The target was a phage tail protein from Bacteroidales.

Target sequence: MAKIICNSIEFAFLSEIRLQVLDNVILKTGYDWKKLNVKEKPVYRSEINQADAGPVAEVSVTAVTDSDPDAILKQFSSFPIVLRMKTDKATFYVGSQEYPVITEISDDKIFDNYSFKCKSSV

Starting minibinder sequence: HLASPEARDAYMAKFLRLLGRILEVARTSSSAEEVDDTMNELRNYFVKNKRLIRRLEPALREKVYAQMKLALAQYLAAVARVEAEERARAARGQ

In silico complex, binder last:
């Protein structure tokens, strides 16, 4: 299992992607990454299950924001997304056309607790 | 575990055909849609075959990745060129 504490988390809808290859995501002209205004550093977790014939890793990302009834992902949580995560040293992406991110949001009236999950080929 | 020669050769034949097509389209096309569709066809084939690519001989695998990097660079240049041409036409009121 790998755990990465990130400095920032952004998302884009799969429909906004022009091309994703070689650890890069290029958005269509006129679209930008959408930032989550997190209250604490988001956390990426990955667990690789043993396997042969091309199994996938299980990925989980958690993020916490102030509760916002107008949050984009509350309105469009069923739409597939990808994440852009940044650390001090690197930028990396979570999710793809093949393995889109599934979003769940738990609102406790003070915070929105985001749970992002997807698979990844290893 | 290396891929069988049959699986390797089948992959490489189509990979090289798709690669050649995007390199030509990136050089000659005036259509952003054509450039995007052509590059995405190569991308989808490359992604679909990730397991087989890991099982190529290391030198061949390195060449496949190098060619993908070249294709990506040529694609980005083509997108920039086509969009600049569209902006220039829009500025002339066409």
């Amino acid at each position: 299992m790998a755990k990465i504490i990130c400095n920032s988390i952004e998302f884009a809808f799969l429909s906004e992607i022009r091309l994703q290859v070689l650890d890069n995501v290029i958005l269509k002209t006129g679209y930008d990454w959408k930032k989550l205004n997190v209250k604490e550093k988001p956390v990426y977790r990955s667990e690789i299950n043993q396997a042969d014939a091309g199994p996938v890793a299980e990925v989980s990302v958690t993020a916490v924001t102030d509760s916002d009834p107008d949050a984009i992902l509350k309105q469009f949580s069923s739409f597939p997304i990808v994440l852009r995560m940044k650390t001090d040293k690197a930028t990396f992406y979570v999710g793809s056309q093949e393995y889109p991110v599934i979003t769940e949001i738990s609102d406790d009236k003070i915070f929105d607790n985001y749970s992002f999950k997807c698979k990844s080929s290893v | 575990h290396l891929a069988s020669p049959e699986a390797r050769d089948a992959y490489m034949a189509k990979f090289l055909r798709l690669l050649g097509r995007i390199l030509e389209v990136a050089r000659t096309s005036s259509s952003a849609e054509e450039v995007d569709d052509t590059m995405n066809e190569l991308r989808n084939y490359f992604v679909k075959n990730k397991r087989l690519i890991r099982r190529l001989e290391p030198a061949l695998r390195e060449k496949v990745y190098a060619q993908m990097k070249l294709a990506l660079a040529q694609y980005l240049a083509a997108v920039a060129r086509v969009e600049a041409e569209e902006r220039a036409r829009a500025a002339r009121g066409q």

All structures, and all judgments of whether a substitution helped, harmed or preserved binding, were computed rather than measured.

## Variant 1: R43H/R51A/Y65I/Y75F

In the starting binder, Arg43 on helix 2 lay against the target's Leu19 and Val21, hydrogen-bonded to Gln97 and the Gln20 backbone, and formed a salt bridge with Glu98. Binder Arg51 bonded to the backbone of target Ala53. On helix 3, Tyr65 touched target Leu22, while Tyr75 touched target Leu19 and hydrogen-bonded to target Arg18.

Predicted binding by this variant trailed that of the starting design by a wide margin. It could not be placed reliably on the target. Histidine lacks arginine's reach and is usually uncharged, so R43H was a plausible cause, though not an isolated one.

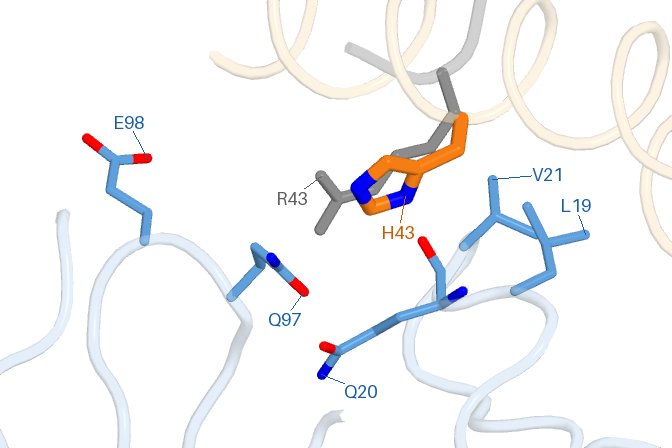
R43H is shown with the old side chain in gray, the new one in orange, and target Leu19, Gln20, Val21, Gln97 and Glu98 in blue. In every panel, a dashed line is a polar contact in that particular model; the text follows the consensus of the predictions, so the two can differ.

## Variant 2: D36W/M68W

Binder Asp36, on helix 2, formed a salt bridge with target Arg18, and Met68, on helix 3, rested against target Leu22.

The computed call on D36W/M68W was much worse binding. No dependable arrangement of the complex emerged. Tryptophan cannot replace aspartate's negative charge, and its large rings may have crowded either site.

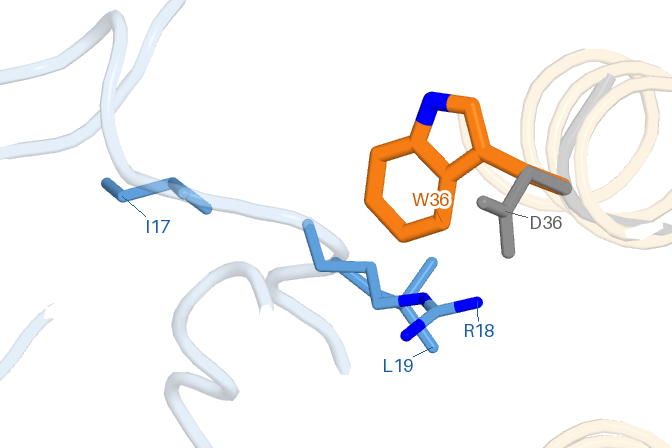
D36W is overlaid on the earlier design's pose, near target Ile17, Arg18 and Leu19.

## Variant 3: R43G/F46L/K50M/Y75Q

Besides Arg43 and Tyr75, this variant replaced the binder's Phe46, which covered target Val21 and Leu22, and its Lys50, which hydrogen-bonded to target Ser121.

Here the prediction was that the variant bound the target far worse. Its position on the target was uncertain. Glycine removes the whole arginine side chain and tends to destabilize helices, but the smaller residues at binder positions 46 and 75 could also have left hydrophobic surface uncovered.

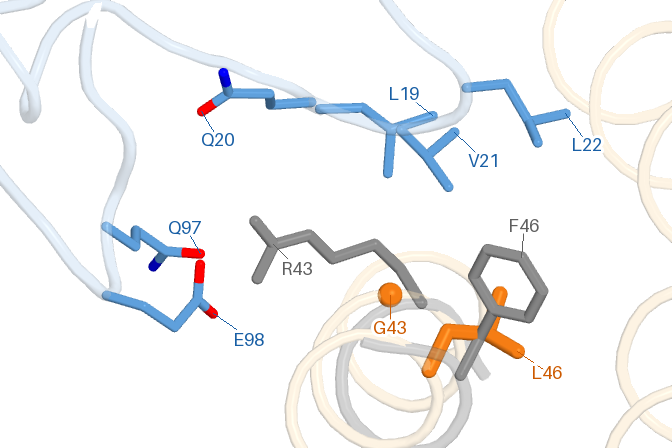
R43G/F46L is overlaid on the earlier design's pose, with target Leu19, Gln20, Val21, Leu22, Gln97 and Glu98.

## Variant 4: R51N/Y75Q

Binder Arg51 reached Ala53 in a target loop, while binder Tyr75 met Arg18 and Leu19 on a target strand.

R51N/Y75Q was expected to weaken the complex greatly. The model gave no trustworthy contacts to inspect. Glutamine probably covered target Leu19 less well than an aromatic ring, and asparagine may have been too short to reach the loop.

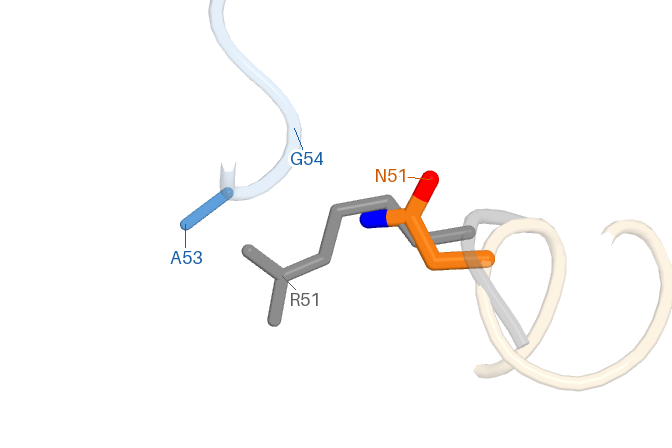
R51N is overlaid on the earlier design's pose, beside target Ala53 and Gly54.

## Variant 5: S4P/I22L

Ser4 sat in the binder's opening loop and Ile22 in its first helix. Neither was in steady contact with the target.

On this prediction, S4P/I22L would make binding stronger, and the variant became the best design so far. The new residues also made no lasting target contact, and binder Arg51 lost its hydrogen bond to target Ala53, so the contacts did not explain the gain. Proline may have stiffened the loop, or leucine may have suited the helix better than the beta-branched isoleucine.

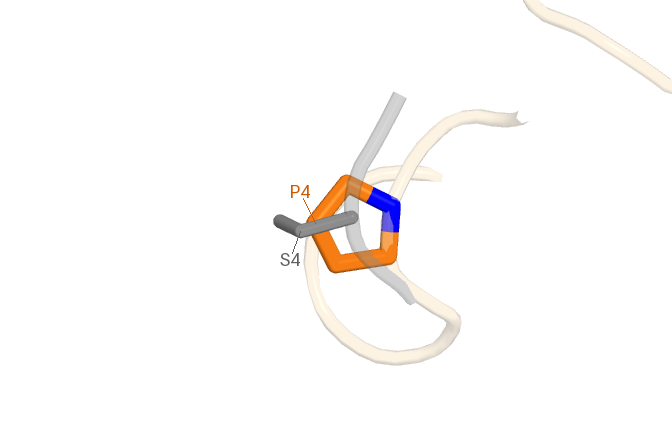
S4P is shown with no target residue close enough to be drawn.

## Variant 6: L2R/Y75F

Binder Leu2, in the opening loop, had no regular partner on the target. Binder Tyr75 touched target Leu19 and hydrogen-bonded to target Arg18.

Modelled binding by the L2R/Y75F variant resembled that of the best design so far, and the pair was not kept. Phe75 lost the hydrogen bond but lay against both target residues, while binder Asp36 no longer packed closely with target Arg18. This suggested that the ring mattered more than its hydroxyl.

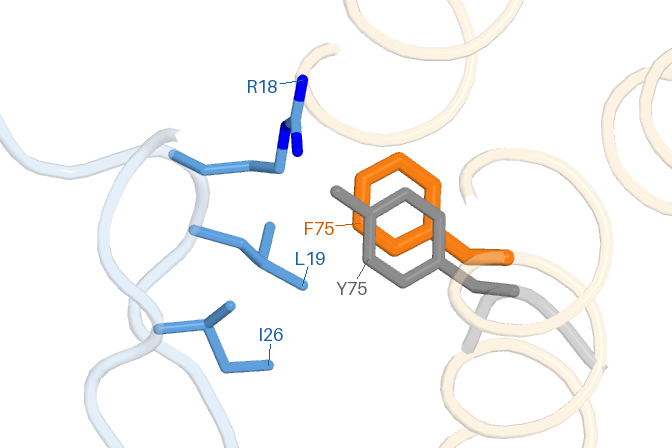
Y75F is shown with target Arg18, Leu19 and Ile26.

## Variant 7: M39L/E83R

Met39, on binder helix 2, touched target Leu19. Glu83, on helix 3, formed a salt bridge with target Arg18 and a hydrogen bond with target Thr29.

For M39L/E83R, the predicted verdict was much worse binding. No convincing binding mode was found. Reversing the charge at position 83 probably replaced attraction to target Arg18 with repulsion, although the branched leucine may also have fitted less well than flexible methionine.

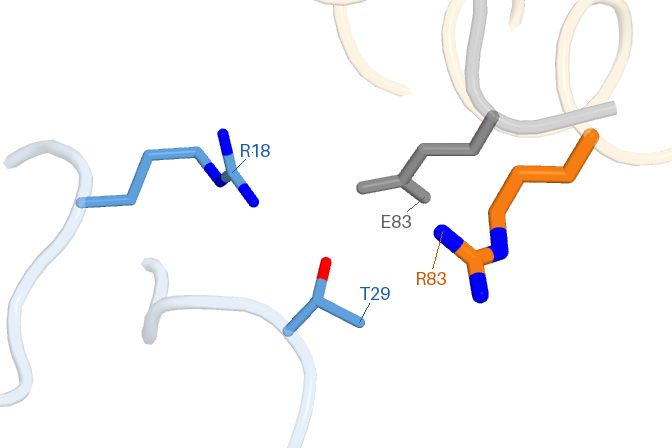
E83R is shown with target Arg18 and Thr29.

## Variant 8: G20A/N40Q/A66S/Y75F

The binder's Gly20 (helix 1) and Ala66 (helix 3) made no consistent target contact. Its Asn40 hydrogen-bonded to the backbone of target Arg18, and its Tyr75 still engaged target Arg18 and Leu19.

This variant was predicted to bind the target better, and all four substitutions were carried forward. Phe75 again lay against target Arg18 and Leu19, Gln40 only grazed those residues and target Gln97, and Ala20 and Ser66 stayed out of the interface. Binder Arg51 regained its bond to target Ala53 and touched target Gly54. Meanwhile, binder Lys50 lost a hydrogen bond to target Ser121, and binder Asp36 lost its packing with target Arg18.

These mixed changes offered no clear explanation. Alanine favors helices more than glycine does, so G20A may have steadied the fold, but it was never tried alone.

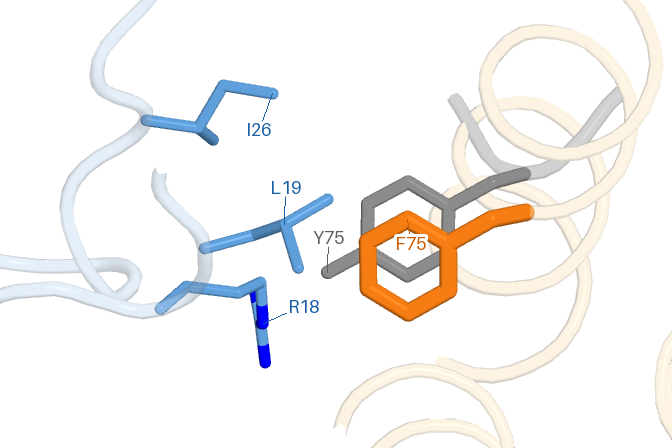
Y75F is shown in this variant beside target Arg18, Leu19 and Ile26.

## Variant 9: R54K/F75E

Arg54, on binder helix 2, hydrogen-bonded to the backbone of target Val122. Binder Phe75 covered target Arg18 and Leu19.

R54K/F75E was expected to weaken the complex severely. The binder had no well-defined placement. A glutamate near target Arg18 might look attractive, but any charge pairing may have been outweighed by losing the ring over target Leu19. The shorter lysine could also have contributed.

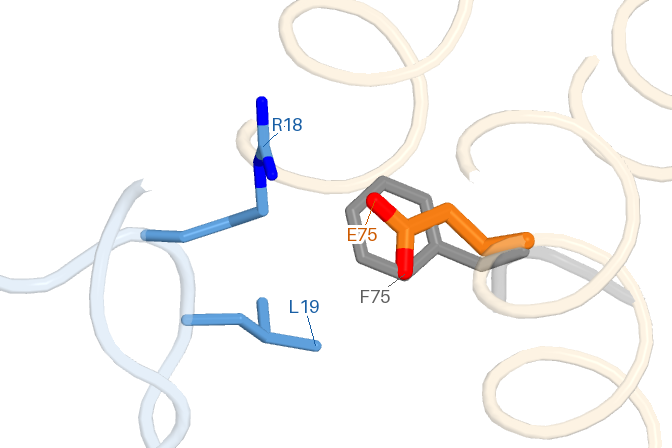
F75E is overlaid on the earlier design's pose, with target Arg18 and Leu19.

## Variant 10: F46L/K50R/Y65H/E83Q

The binder's Phe46 and Tyr65 both touched target Leu22, with Phe46 also reaching target Val21. Binder Lys50 bonded to the backbone of target Ser121, and binder Glu83 engaged target Arg18 and Thr29.

By this prediction, the substitutions would make binding far weaker. The modelled complex was too uncertain to read. Smaller side chains around target Leu22 and the loss of a negative charge beside target Arg18 were both plausible costs.

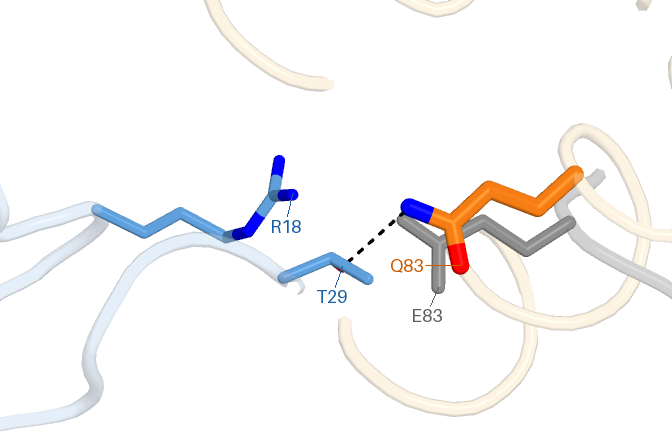
E83Q is shown with target Arg18 and Thr29.

## Variant 11: Y65V/L76Y

On binder helix 3, Tyr65 leaned on target Leu22 and Leu76 on target Ile26.

Computed binding by the Y65V/L76Y variant fell far behind that of the best design so far. Both new residues only brushed their partners, and binder Arg51 lost contacts with target Gly54 and Pro55. Valine was probably too short, while tyrosine may have been the wrong shape: a larger side chain does not guarantee closer packing.

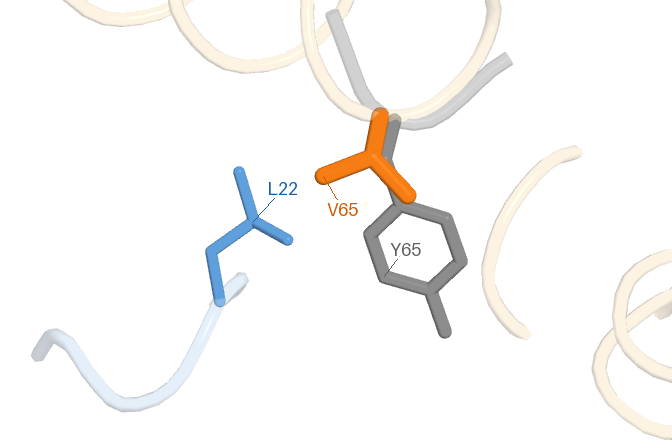
Y65V is shown with target Leu22.

## Variant 12: L2R/A32L

Neither Leu2, in the binder's opening loop, nor Ala32, on its second helix, touched the target consistently.

The computed call on L2R/A32L was better binding, making this the best design so far. Arg2 made no steady contact, and Leu32 just reached target Arg18. The binder's Lys50 and Arg51 lost their backbone hydrogen bonds to target Ser121 and Pro55, respectively, and Arg51 also lost its packing with target Gly54. Since L2R had brought no gain alongside Y75F, A32L seemed the likelier contributor, though so light a contact hardly explained the result.

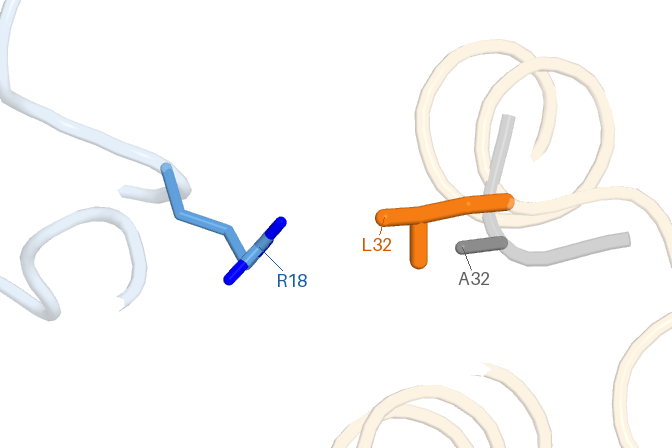
A32L is shown with target Arg18.

## Variant 13: D36G/R51Q/R54K/V79E

Target Arg18 formed a salt bridge with binder Asp36 and rested against binder Val79. Binder Arg51 now only skimmed target Ala53, Gly54 and Pro55, while binder Arg54 bonded to the backbone of target Val122.

The upshot was a variant predicted to bind much worse. Gln51 and Lys54 both bonded to that same backbone, binder Val47 gained contact with target Glu98, and Glu79 formed a salt bridge with target Arg18. However, Gly36 made no lasting contact, and binder Glu83 lost its own bridge to that arginine. The new charge pair apparently did not repay those losses, and glycine may have loosened helix 2.

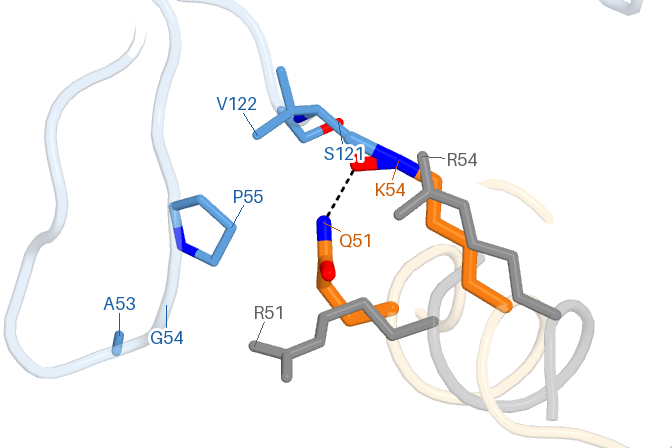
R51Q/R54K is shown with target Ala53, Gly54, Pro55, Ser121 and Val122.

## Variant 14: R43A/N44Y/R54L/V79D

Binder Arg43 spanned target Leu19, Gln20, Val21 and Glu98, and its neighbor Asn44 lightly touched target Gln97 and Glu98. The binder's Arg54 and Val79 met target Val122 and Arg18, respectively.

These substitutions were expected to weaken the complex sharply. No reliable docking resulted. Alanine and leucine cannot reproduce arginine's side-chain hydrogen bonds, which may account for part of the loss.

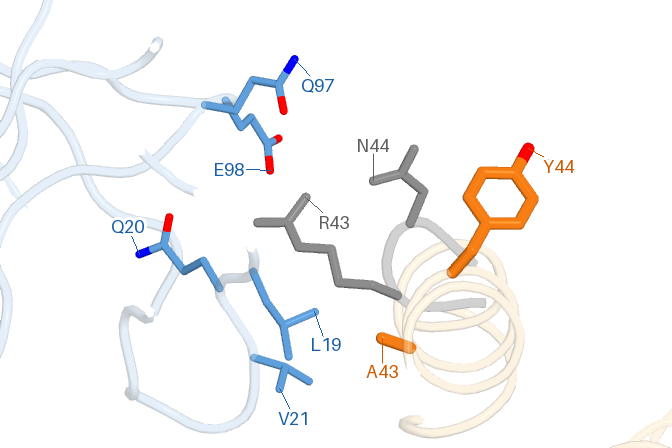
R43A/N44Y is shown with target Leu19, Gln20, Val21, Gln97 and Glu98.

## Variant 15: R43K/F46L/M68V/F75M

Together, the binder's Arg43, Phe46, Met68 and Phe75 lined the target stretch from Arg18 to Leu22. Each substitution preserved either positive charge or hydrophobic character.

On this prediction, the set would make binding much weaker. The binder's placement was unresolved. Shape probably mattered as well as chemical class: lysine lacks arginine's flat, hydrogen-bonding guanidinium group, valine is shorter than methionine, and both aromatic rings were gone.

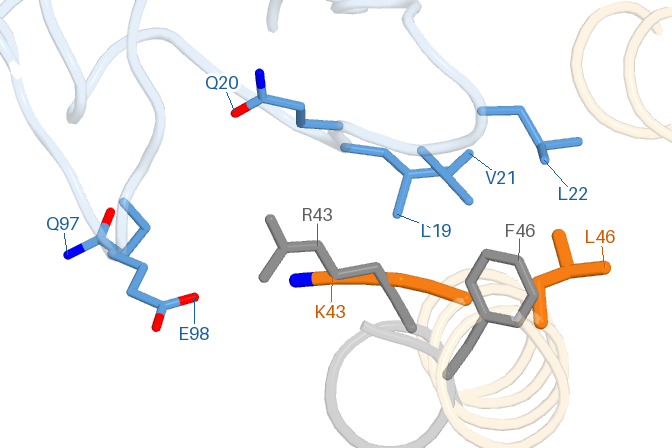
R43K/F46L is shown with target Leu19, Gln20, Val21, Leu22, Gln97 and Glu98.

## Variant 16: K50M/R54K/Y65L/F75H

Binder Lys50 grazed target Ser121 and Val122, and binder Arg54 bonded to the latter's backbone. On helix 3, Tyr65 covered target Leu22, and Phe75 covered target Arg18 and Leu19.

Predicted binding by this variant lagged far behind that of the best design so far. Met50 and Lys54 had no stable target contacts, while Leu65 and His75 kept only faint ones. The interface seemed to have loosened in several places at once.

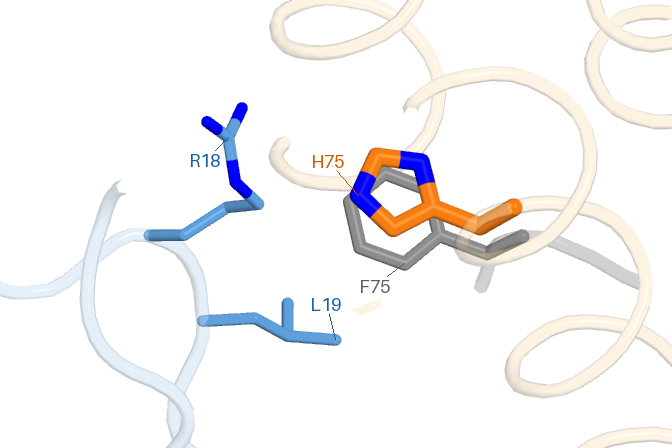
F75H is shown with target Arg18 and Leu19.

## The resulting design and what the predictions favor

Variant 12 was the best overall, carrying L2R/S4P/G20A/I22L/A32L/N40Q/A66S/Y75F relative to the start. It was predicted to bind far better than the starting design, with a confidently modelled interface.

Final sequence: HRAPPEARDAYMAKFLRLLARLLEVARTSSSLEEVDDTMQELRNYFVKNKRLIRRLEPALREKVYSQMKLALAQFLAAVARVEAEERARAARGQ

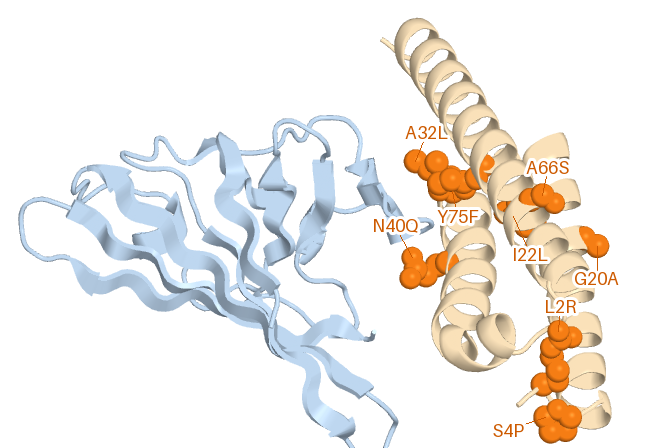
The whole final complex is shown with the target in pale blue, the binder in pale orange, and side chains that differ from the start as orange spheres.

The predictions favored a binder whose second and third helices covered the target from Arg18 to Leu22 with well-fitted, largely hydrophobic side chains. Binder Met39 and Phe75 met target Leu19, binder Phe46 and Leu72 met target Val21, and binder Leu76 met the nearby target Ile26. The binder's Phe46, Tyr65, Met68 and Lys69 surrounded target Leu22. Position 75 accepted either phenylalanine or tyrosine.

Around this patch, the predictions favored complementary charge. The binder's acidic Asp36 and Glu83 paired with target Arg18, which also rested against binder Val79, and the long binder Arg43 linked the target's Gln20 backbone to its Glu98. Binder Gln40, Arg54 and Glu83 added hydrogen bonds to target Gln97, Val122 and Thr29, respectively.

Because substitutions always came in groups, their individual effects remained inferences. Even so, the predictions argued against replacing binder Arg43, removing either acid, shrinking the aromatic residues at positions 46 and 65, or putting a more polar or non-aromatic side chain at 75. They favored keeping that core and making changes at its edge or in the supporting fold.